# Mutating a nanobody against a Pseudoalteromonas SpoVT-AbrB domain protein

The surface covered by this nanobody consisted of an N-terminal strand, a helical stretch with neighbouring loops, and a strand near the C-terminus. It belonged to the target, a SpoVT-AbrB domain-containing protein from Pseudoalteromonas, possibly just one domain of it. Every structure and outcome here was computed, and none was measured at the bench.

Target sequence: MFFKTTVWSSGKPNNITGAGFGIRIPKEIKENIFSEQWGHVLIKTNNHSFKVDITPGFWNKCNELRNPQIGLWLIENKLNHWKSGFPSEVGVEYLGSQDFKLTTI

Starting nanobody: QVQLQESGGGLVEAGGSLRLSCLGSGLFFSLSSTGWFRQAPGKEREFVASISRDGDSTNYADSVKGRFTISRDNAKNTVYLQMSSLKPEDTAVYYCAGLGRRNTIVWGQGTQVTVSS

Predicted starting complex, target first:
Amino acid sequence: MFFKTTVWSSGKPNNITGAGFGIRIPKEIKENIFSEQWGHVLIKTNNHSFKVDITPGFWNKCNELRNPQIGLWLIENKLNHWKSGFPSEVGVEYLGSQDFKLTTI
Amino acid sequence: QVQLQESGGGLVEAGGSLRLSCLGSGLFFSLSSTGWFRQAPGKEREFVASISRDGDSTNYADSVKGRFTISRDNAKNTVYLQMSSLKPEDTAVYYCAGLGRRNTIVWGQGTQVTVSS
Repeated sequence: MFFKTTVWSSGKPNNITGAGFGIRIPKEIKENIFSEQWGHVLIKTNNHSFKVDITPGFWNKCNELRNPQIGLWLIENKLNHWKSGFPSEVGVEYLGSQDFKLTTI
Repeated sequence: QVQLQESGGGLVEAGGSLRLSCLGSGLFFSLSSTGWFRQAPGKEREFVASISRDGDSTNYADSVKGRFTISRDNAKNTVYLQMSSLKPEDTAVYYCAGLGRRNTIVWGQGTQVTVSS
């Protein structure tokens, strides 16, 4: 199951290490596909696979998956910069279980 | 604007086969992907299979790989789930789901599949 979403960044992301980057998970995707029993998800790209921890803040505050490896992938694909108010978009494919594929659009 | 209607559920013996159909109405082509979920009593709804709008990407839960096949016929606005080698563990309500604009999810009403031992 494939959806589009936007990149998140902190106020001061690191464009070398990927720290301070993430992807937003739409509310309906979170409520209908994610499980509160998950401690992490597995994010797959064309070249890498890595765990992203799910924190209580994901459920209680902001719907973002945050990880430096997401940030590195964004940098690699030139998605780490955008015009204010127009964040970069990414594709996400739900693969079943706790597995998601991250793709360029 | 999109409505999904499942059909083809029923009672079948273990080792048997069923084909589920998901008929889309309205703006069916606006769905970026369509798939199947299932929910057994007392359990969370779980992913079964999905297919992209153009049919070139499919995904399956590990528990159904090699036994279930998802396909689509865009001329008929229909997505199919061919289920083979059915097990009692496959007993559930099967829901068709589509992913629409602004990441909305459209759900069908569900069809019961019961696999007897």

Numbering runs sequentially along each chain and follows no antibody scheme. Mutations were always in the nanobody, and each design was compared with the best so far, called the working design.

## 1. S32T + S50N

In CDR1, S32 only grazed target F2, while S50 in CDR2 hydrogen-bonded to the backbone of target M1. The pair was predicted to destabilize the complex severely, and no reliable binding arrangement emerged. The longer asparagine may have spoiled the hydrogen bond geometry, but the threonine could also have been responsible.

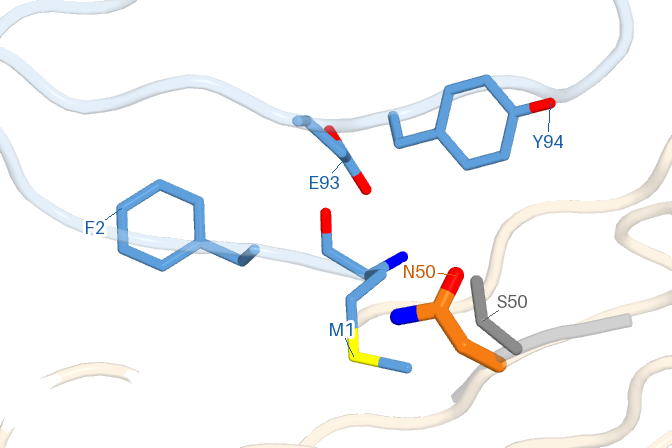
S50N near target M1, F2, E93 and Y94, with the old side chain in gray, the new one in orange and target residues in blue. These views use one predicted model apiece and draw its polar contacts as dashes; some don't hold up in repeat predictions, and the text doesn't count them.

## 2. L99F + I105L

Both positions lay in CDR3. L99 rested against target F2 and F3, and I105 touched target I29, N32 and I33 while its backbone hydrogen-bonded to E28. The prediction was a less stable complex. F99 reached target F3 and I29 but left F2, and L105 kept the hydrogen bond but lost I29. Both stayed hydrophobic, which suggested that shape mattered too.

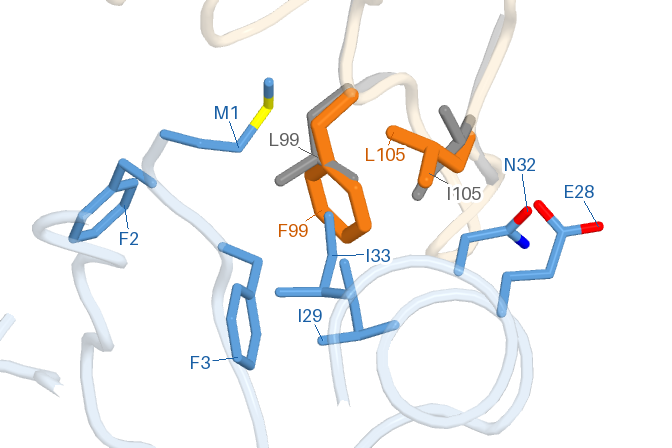
L99F + I105L beside target F2, F3, E28, I29, N32 and I33.

## 3. L99S + T104I

Here the leucine against target F2 and F3 became serine, and T104, which leaned on target E28, became isoleucine. A large destabilization was predicted, with no dependable placement of the nanobody. A small polar serine would cover two aromatic rings poorly, although its effect was not separated from that of T104I.

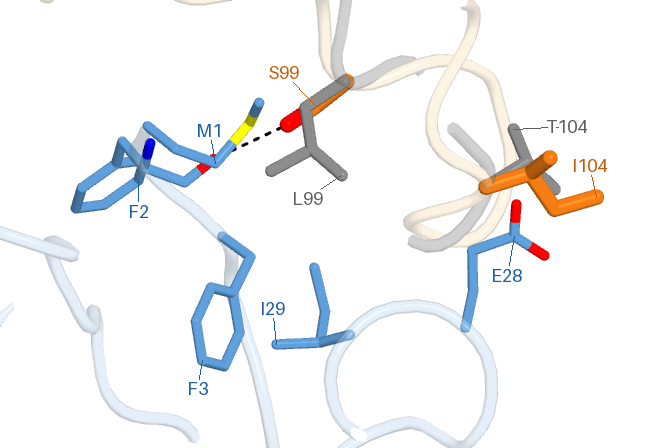
L99S + T104I with target M1, F2, F3, E28 and I29.

## 4. N59D + N103D

N59 in CDR2 hydrogen-bonded to target E93. N103 in CDR3 bonded to the backbone of target K4 and touched P26. Together the mutations were predicted to destabilize the complex greatly, leaving its geometry uncertain. Aspartate resembles asparagine in shape but cannot donate a side-chain hydrogen bond, and at 59 it would probably have repelled E93.

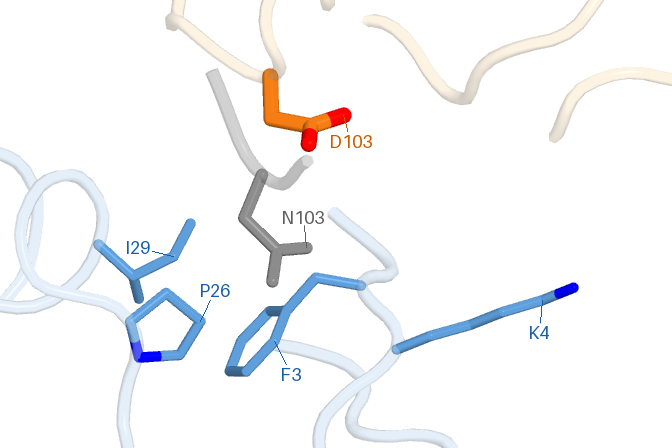
N103D overlaid on the working design's pose, near target F3, K4, P26 and I29.

## 5. S32F + L99W

Aromatic rings replaced S32, at the edge of target F2, and L99, which lay against target F2 and F3. Predicted stability fell sharply, and no trustworthy pose was found. Tryptophan may have been too bulky for the leucine's space, though the phenylalanine could have contributed.

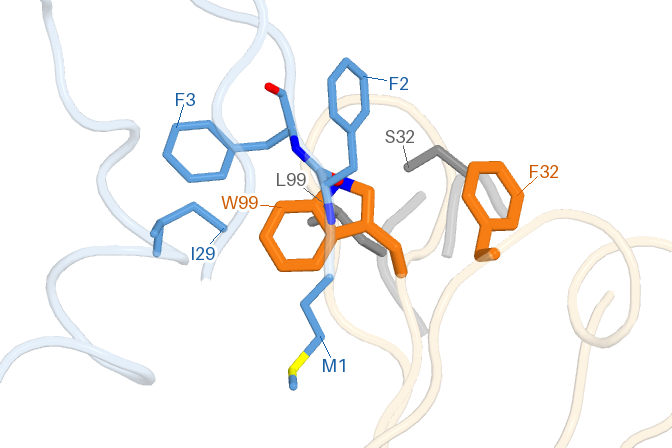
S32F + L99W around target M1, F2, F3 and I29.

## 6. G98L

G98, near the start of CDR3, had only a glancing contact with target M1. This mutation alone was predicted to destabilize the complex heavily, and the nanobody had no convincing position. Glycine probably left room for M1 or allowed a backbone shape that leucine could not adopt.

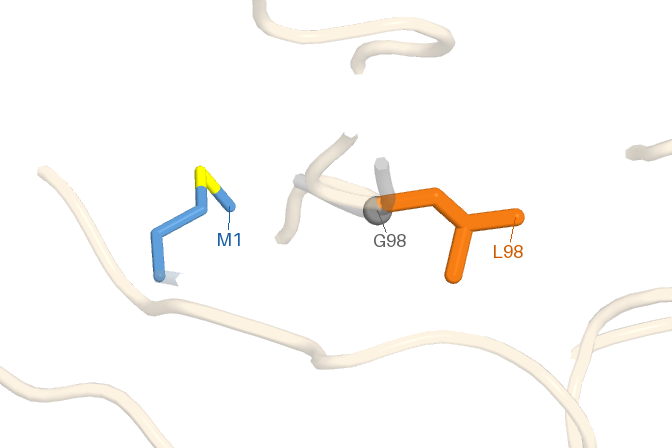
G98L overlaid on the working design's pose, next to target M1.

## 7. S57N + I105R

S57 in CDR2 hydrogen-bonded to target E93, and I105 lay along the target helix at I29, N32 and I33. The complex was predicted to be far less stable, with no credible arrangement to inspect. Arginine might have paired with target E28, but it would also have brought charge to a partly hydrophobic surface. The part played by S57N remained unknown.

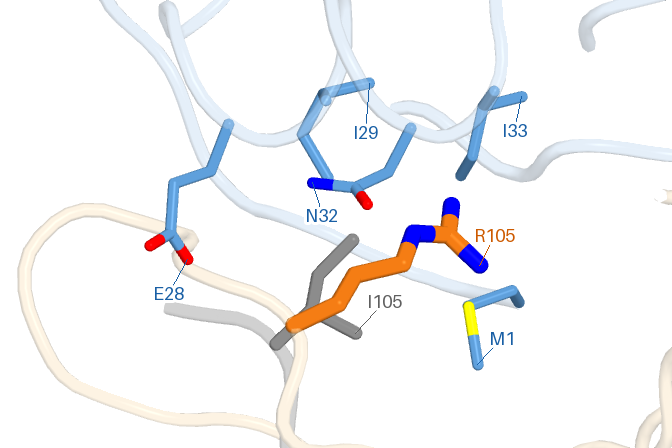
I105R overlaid on the working design's pose, with target E28, I29, N32 and I33.

## 8. S50W + N103W

Tryptophans replaced S50 and N103, which hydrogen-bonded to the target backbone at M1 and K4, respectively. This was predicted to destabilize the complex, and the nanobody bound in a different orientation. W50 contacted target Y94, L95 and G96 and hydrogen-bonded to the Y94 backbone, while W103 spread over target M1, F2, F3, E28 and I29. The rings found plenty of surface, but apparently at the cost of the original fit.

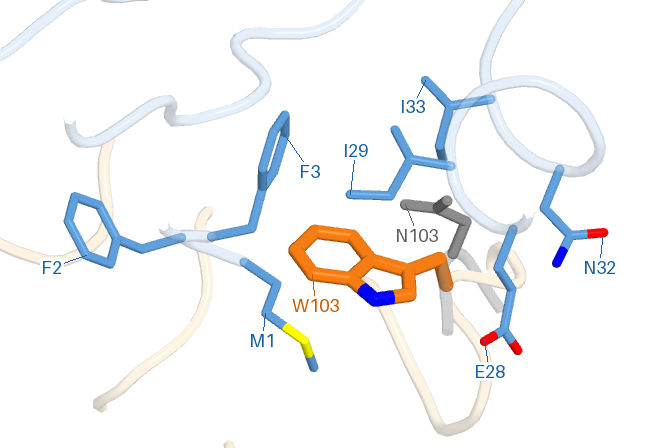
N103W with the old binder overlaid on the new pose, near target M1, F2, F3, E28 and I29.

## 9. I105P

Besides its side-chain contacts with the target helix, I105 used its backbone to hydrogen-bond to target E28. With proline there, a major destabilization was predicted and the docking became unreliable. Proline lacks a backbone NH and restricts the chain, so it probably disrupted both that bond and the fit against the helix.

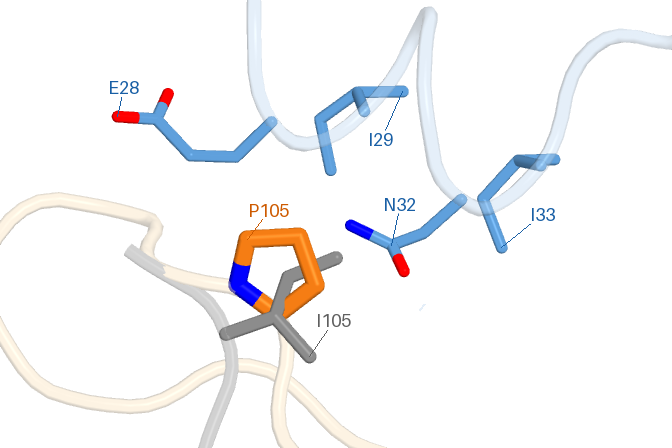
I105P facing target E28, I29, N32 and I33.

## 10. N103M + I105H

This design changed N103, which touched target P26 and the K4 backbone, along with the helix contact I105. The two were predicted to destabilize the complex strongly, and no clear binding mode remained. Methionine may have been too long, or histidine too polar and flat to stand in for isoleucine.

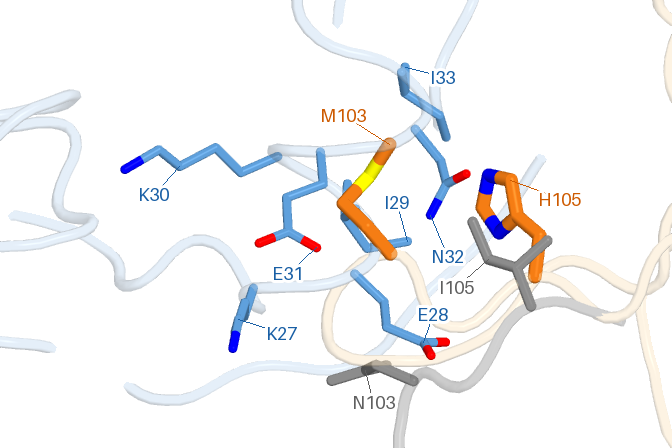
N103M + I105H overlaid on the working design's pose, along target K27 to I33.

## 11. N59R

Arginine replaced the asparagine that hydrogen-bonded to target E93. The result was a steep drop in predicted stability, without a well-defined pose. A salt bridge was chemically possible, but arginine was perhaps too long to make one from this position. Complementary charge alone was evidently not enough.

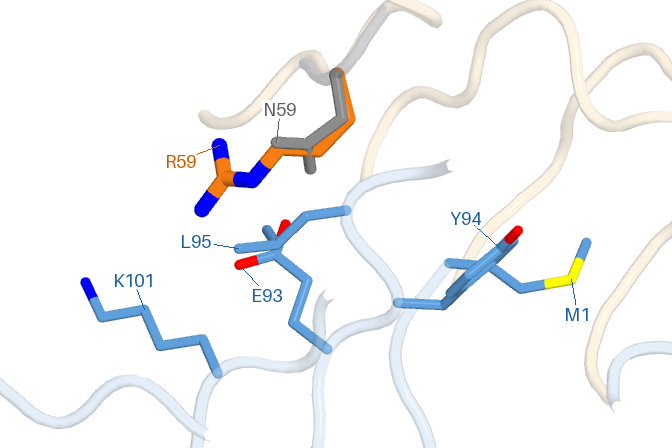
N59R overlaid on the working design's pose, near target M1, E93, Y94, L95 and K101.

## 12. G100S + R101L

Neither G100 nor R101 in CDR3 made a consistent contact with the target. The pair was predicted to stabilize the complex and became the working design. L101 now lay against target F2, while S100 had no lasting contact. Nanobody I105 also gained side-chain contact with target E28 as T104 lost it. Leucine covering an aromatic ring was the likeliest explanation, although serine may have helped shape the loop.

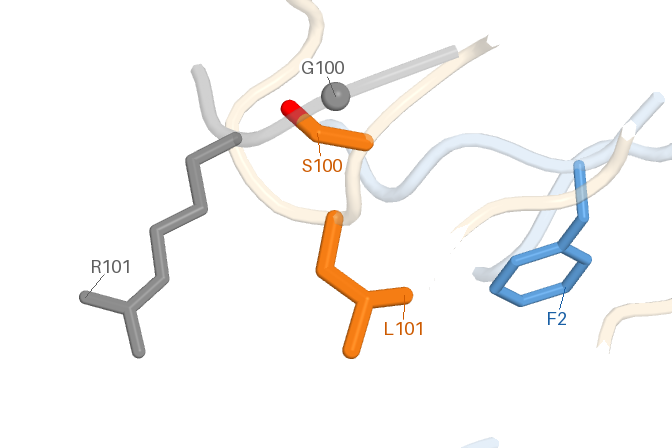
G100S + R101L near target F2, with the old binder overlaid on the new pose.

## 13. F28G + N103A

F28 in the nanobody's CDR1 had no persistent target contact, whereas N103 had started out touching target P26 and bonding to the K4 backbone. These mutations were predicted to stabilize the complex further, and both were carried forward.

A103 nestled against target F3, P26 and I29, and G28 stayed clear of the target. Nanobody L101 gained a backbone-to-backbone hydrogen bond with target K4, S32 bonded to the target F2 backbone, and S33 met target M1. I105 lost side-chain contact with target E28 and I33. The small alanine may have let CDR3 settle closer, but F28G could have helped indirectly.

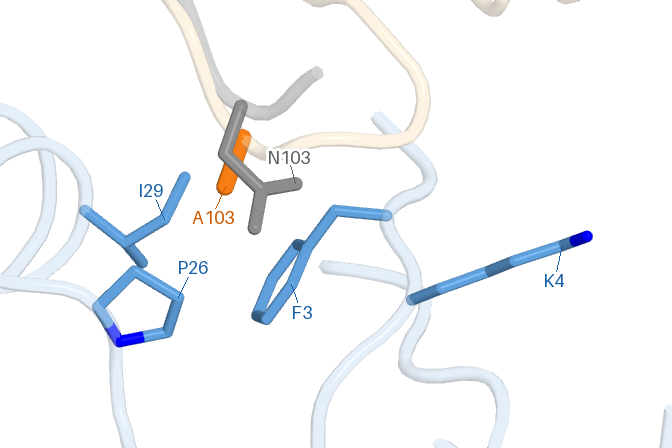
N103A among target F3, K4, P26 and I29.

## 14. S32L

By now, nanobody S32 hydrogen-bonded to the backbone of target F2. Replacing it was predicted to stabilize the complex, so S32L joined the working design. L32 itself kept no regular target contact. Instead, framework residues F37 and F47 gained contacts with target Y94 and L95, respectively, and I105 regained target E28, while S57 lost its bond to target E93. The benefit seemed indirect, perhaps a small reseating of the nanobody.

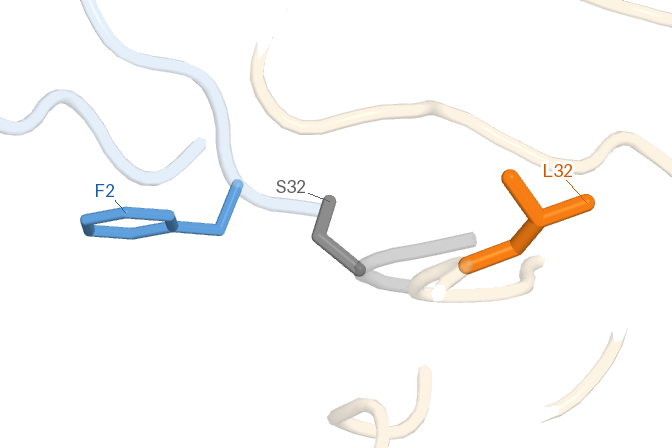
S32L next to target F2.

## 15. S33N + L101S

Nanobody S33 touched target M1 and hydrogen-bonded to the F2 backbone. L101 contacted target F2 and K4, with a backbone bond to K4. Changing both was predicted to destabilize the complex substantially. The hydrogen bonds survived, but N33 lost M1 and S101 lost F2, which pointed to lost hydrophobic contact as the cause.

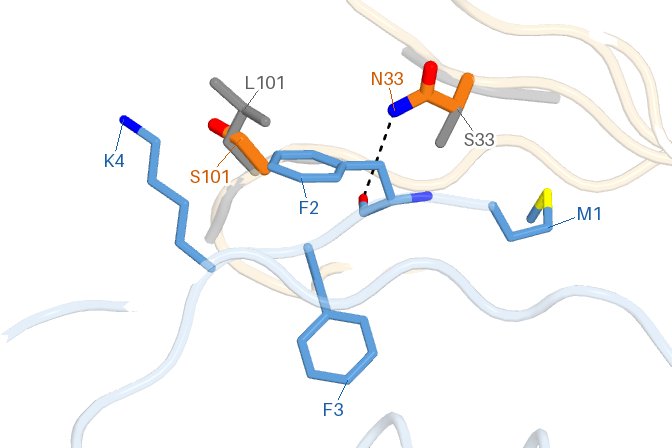
S33N + L101S along target M1, F2, F3 and K4.

## 16. S33N

This time only S33, the contact with target M1 and the F2 backbone, was changed. Destabilization was again predicted, though less than for the pair. N33 kept the hydrogen bond but shifted its contact from M1 to F2, and nanobody S50 picked up M1. Serine apparently fitted better, and the comparison implied that L101S had added a cost of its own.

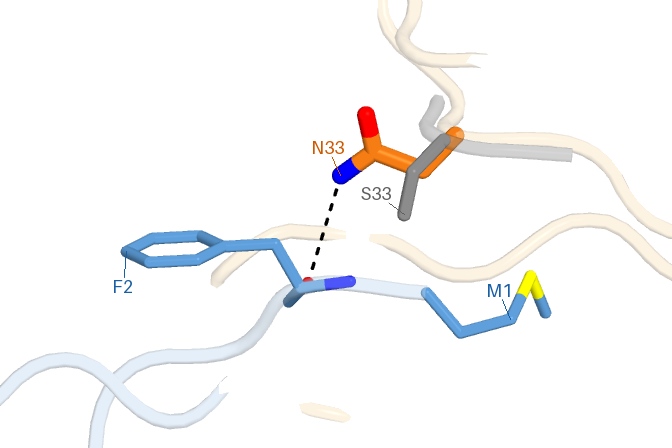
S33N beside target M1 and F2.

## 17. S50Y + S100N

At this stage S50 only brushed target M1 and Y94, and S100 skimmed target F2 and F3. The combination was predicted to leave the complex much less stable. Y50 contacted target M1 and E93 and hydrogen-bonded to E93, while nanobody N59 traded its E93 bond for one to the target L95 backbone. N100 stayed peripheral. Tyrosine may have displaced a better partner for E93, although S100N was not ruled out.

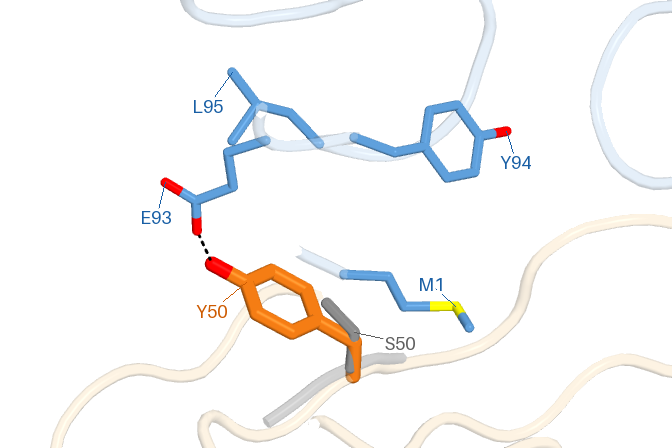
S50Y with target M1, E93, Y94 and L95.

## 18. L99I

In the working design, L99 contacted target M1, F2, F3 and I29. Its isomer left the predicted stability essentially unchanged and was not adopted. I99 kept M1 and I29 but lost both phenylalanines. The contacts did not explain why that cost so little, though a similarly sized aliphatic group may have sufficed.

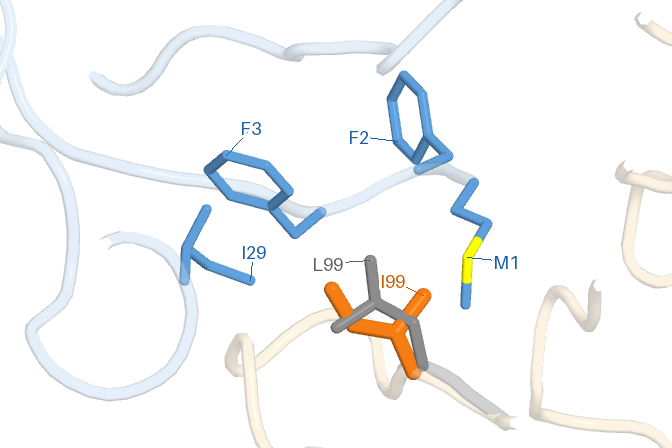
L99I against target M1, F2, F3 and I29.

## The final design and what the target wants

The best design overall was number 14, carrying F28G + S32L + G100S + R101L + N103A. Its complex was predicted to be far more stable than the starting one, with a confidently modelled interface.

Final nanobody: QVQLQESGGGLVEAGGSLRLSCLGSGLGFSLLSTGWFRQAPGKEREFVASISRDGDSTNYADSVKGRFTISRDNAKNTVYLQMSSLKPEDTAVYYCAGLSLRATIVWGQGTQVTVSS

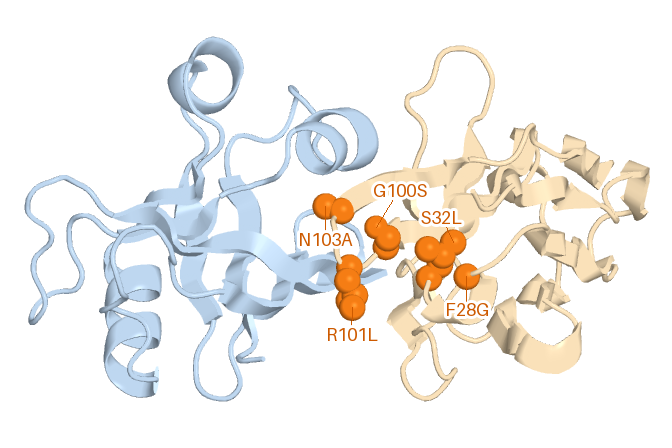
The whole final complex, with the target in pale blue, the nanobody in pale orange and side chains that differ from the start as orange spheres.

The predictions favored modest aliphatic side chains in CDR3 over the target's hydrophobic N-terminal strand and its neighbours. That meant leucine or isoleucine at 99, leucine at 101 against target F2, and alanine at 103 against target F3, P26 and I29. Isoleucine was preferred at 105 along the target helix, with its backbone free to bond to E28. Nanobody S33 and the L101 backbone bonded to the target backbone at F2 and K4, and N59 bonded to target E93. Leucine was favored at nanobody position 32 despite making no lasting contact.

The framework carried much of the rest, although it was never mutated. F37 and F47 covered target M1, I33 and Y94 to G96, while E44 and W107 hydrogen-bonded to target S35 and N32, respectively.

The clearest things to avoid, each tested alone, were G98L, I105P, N59R and S33N. Designs with larger residues at 50, aromatic or polar residues at 99, or anything tried at 103 other than alanine also fared worse, but always with a second mutation present. Overall, the predictions favored a snug hydrophobic fit and intact backbone hydrogen bonds over added bulk or charge.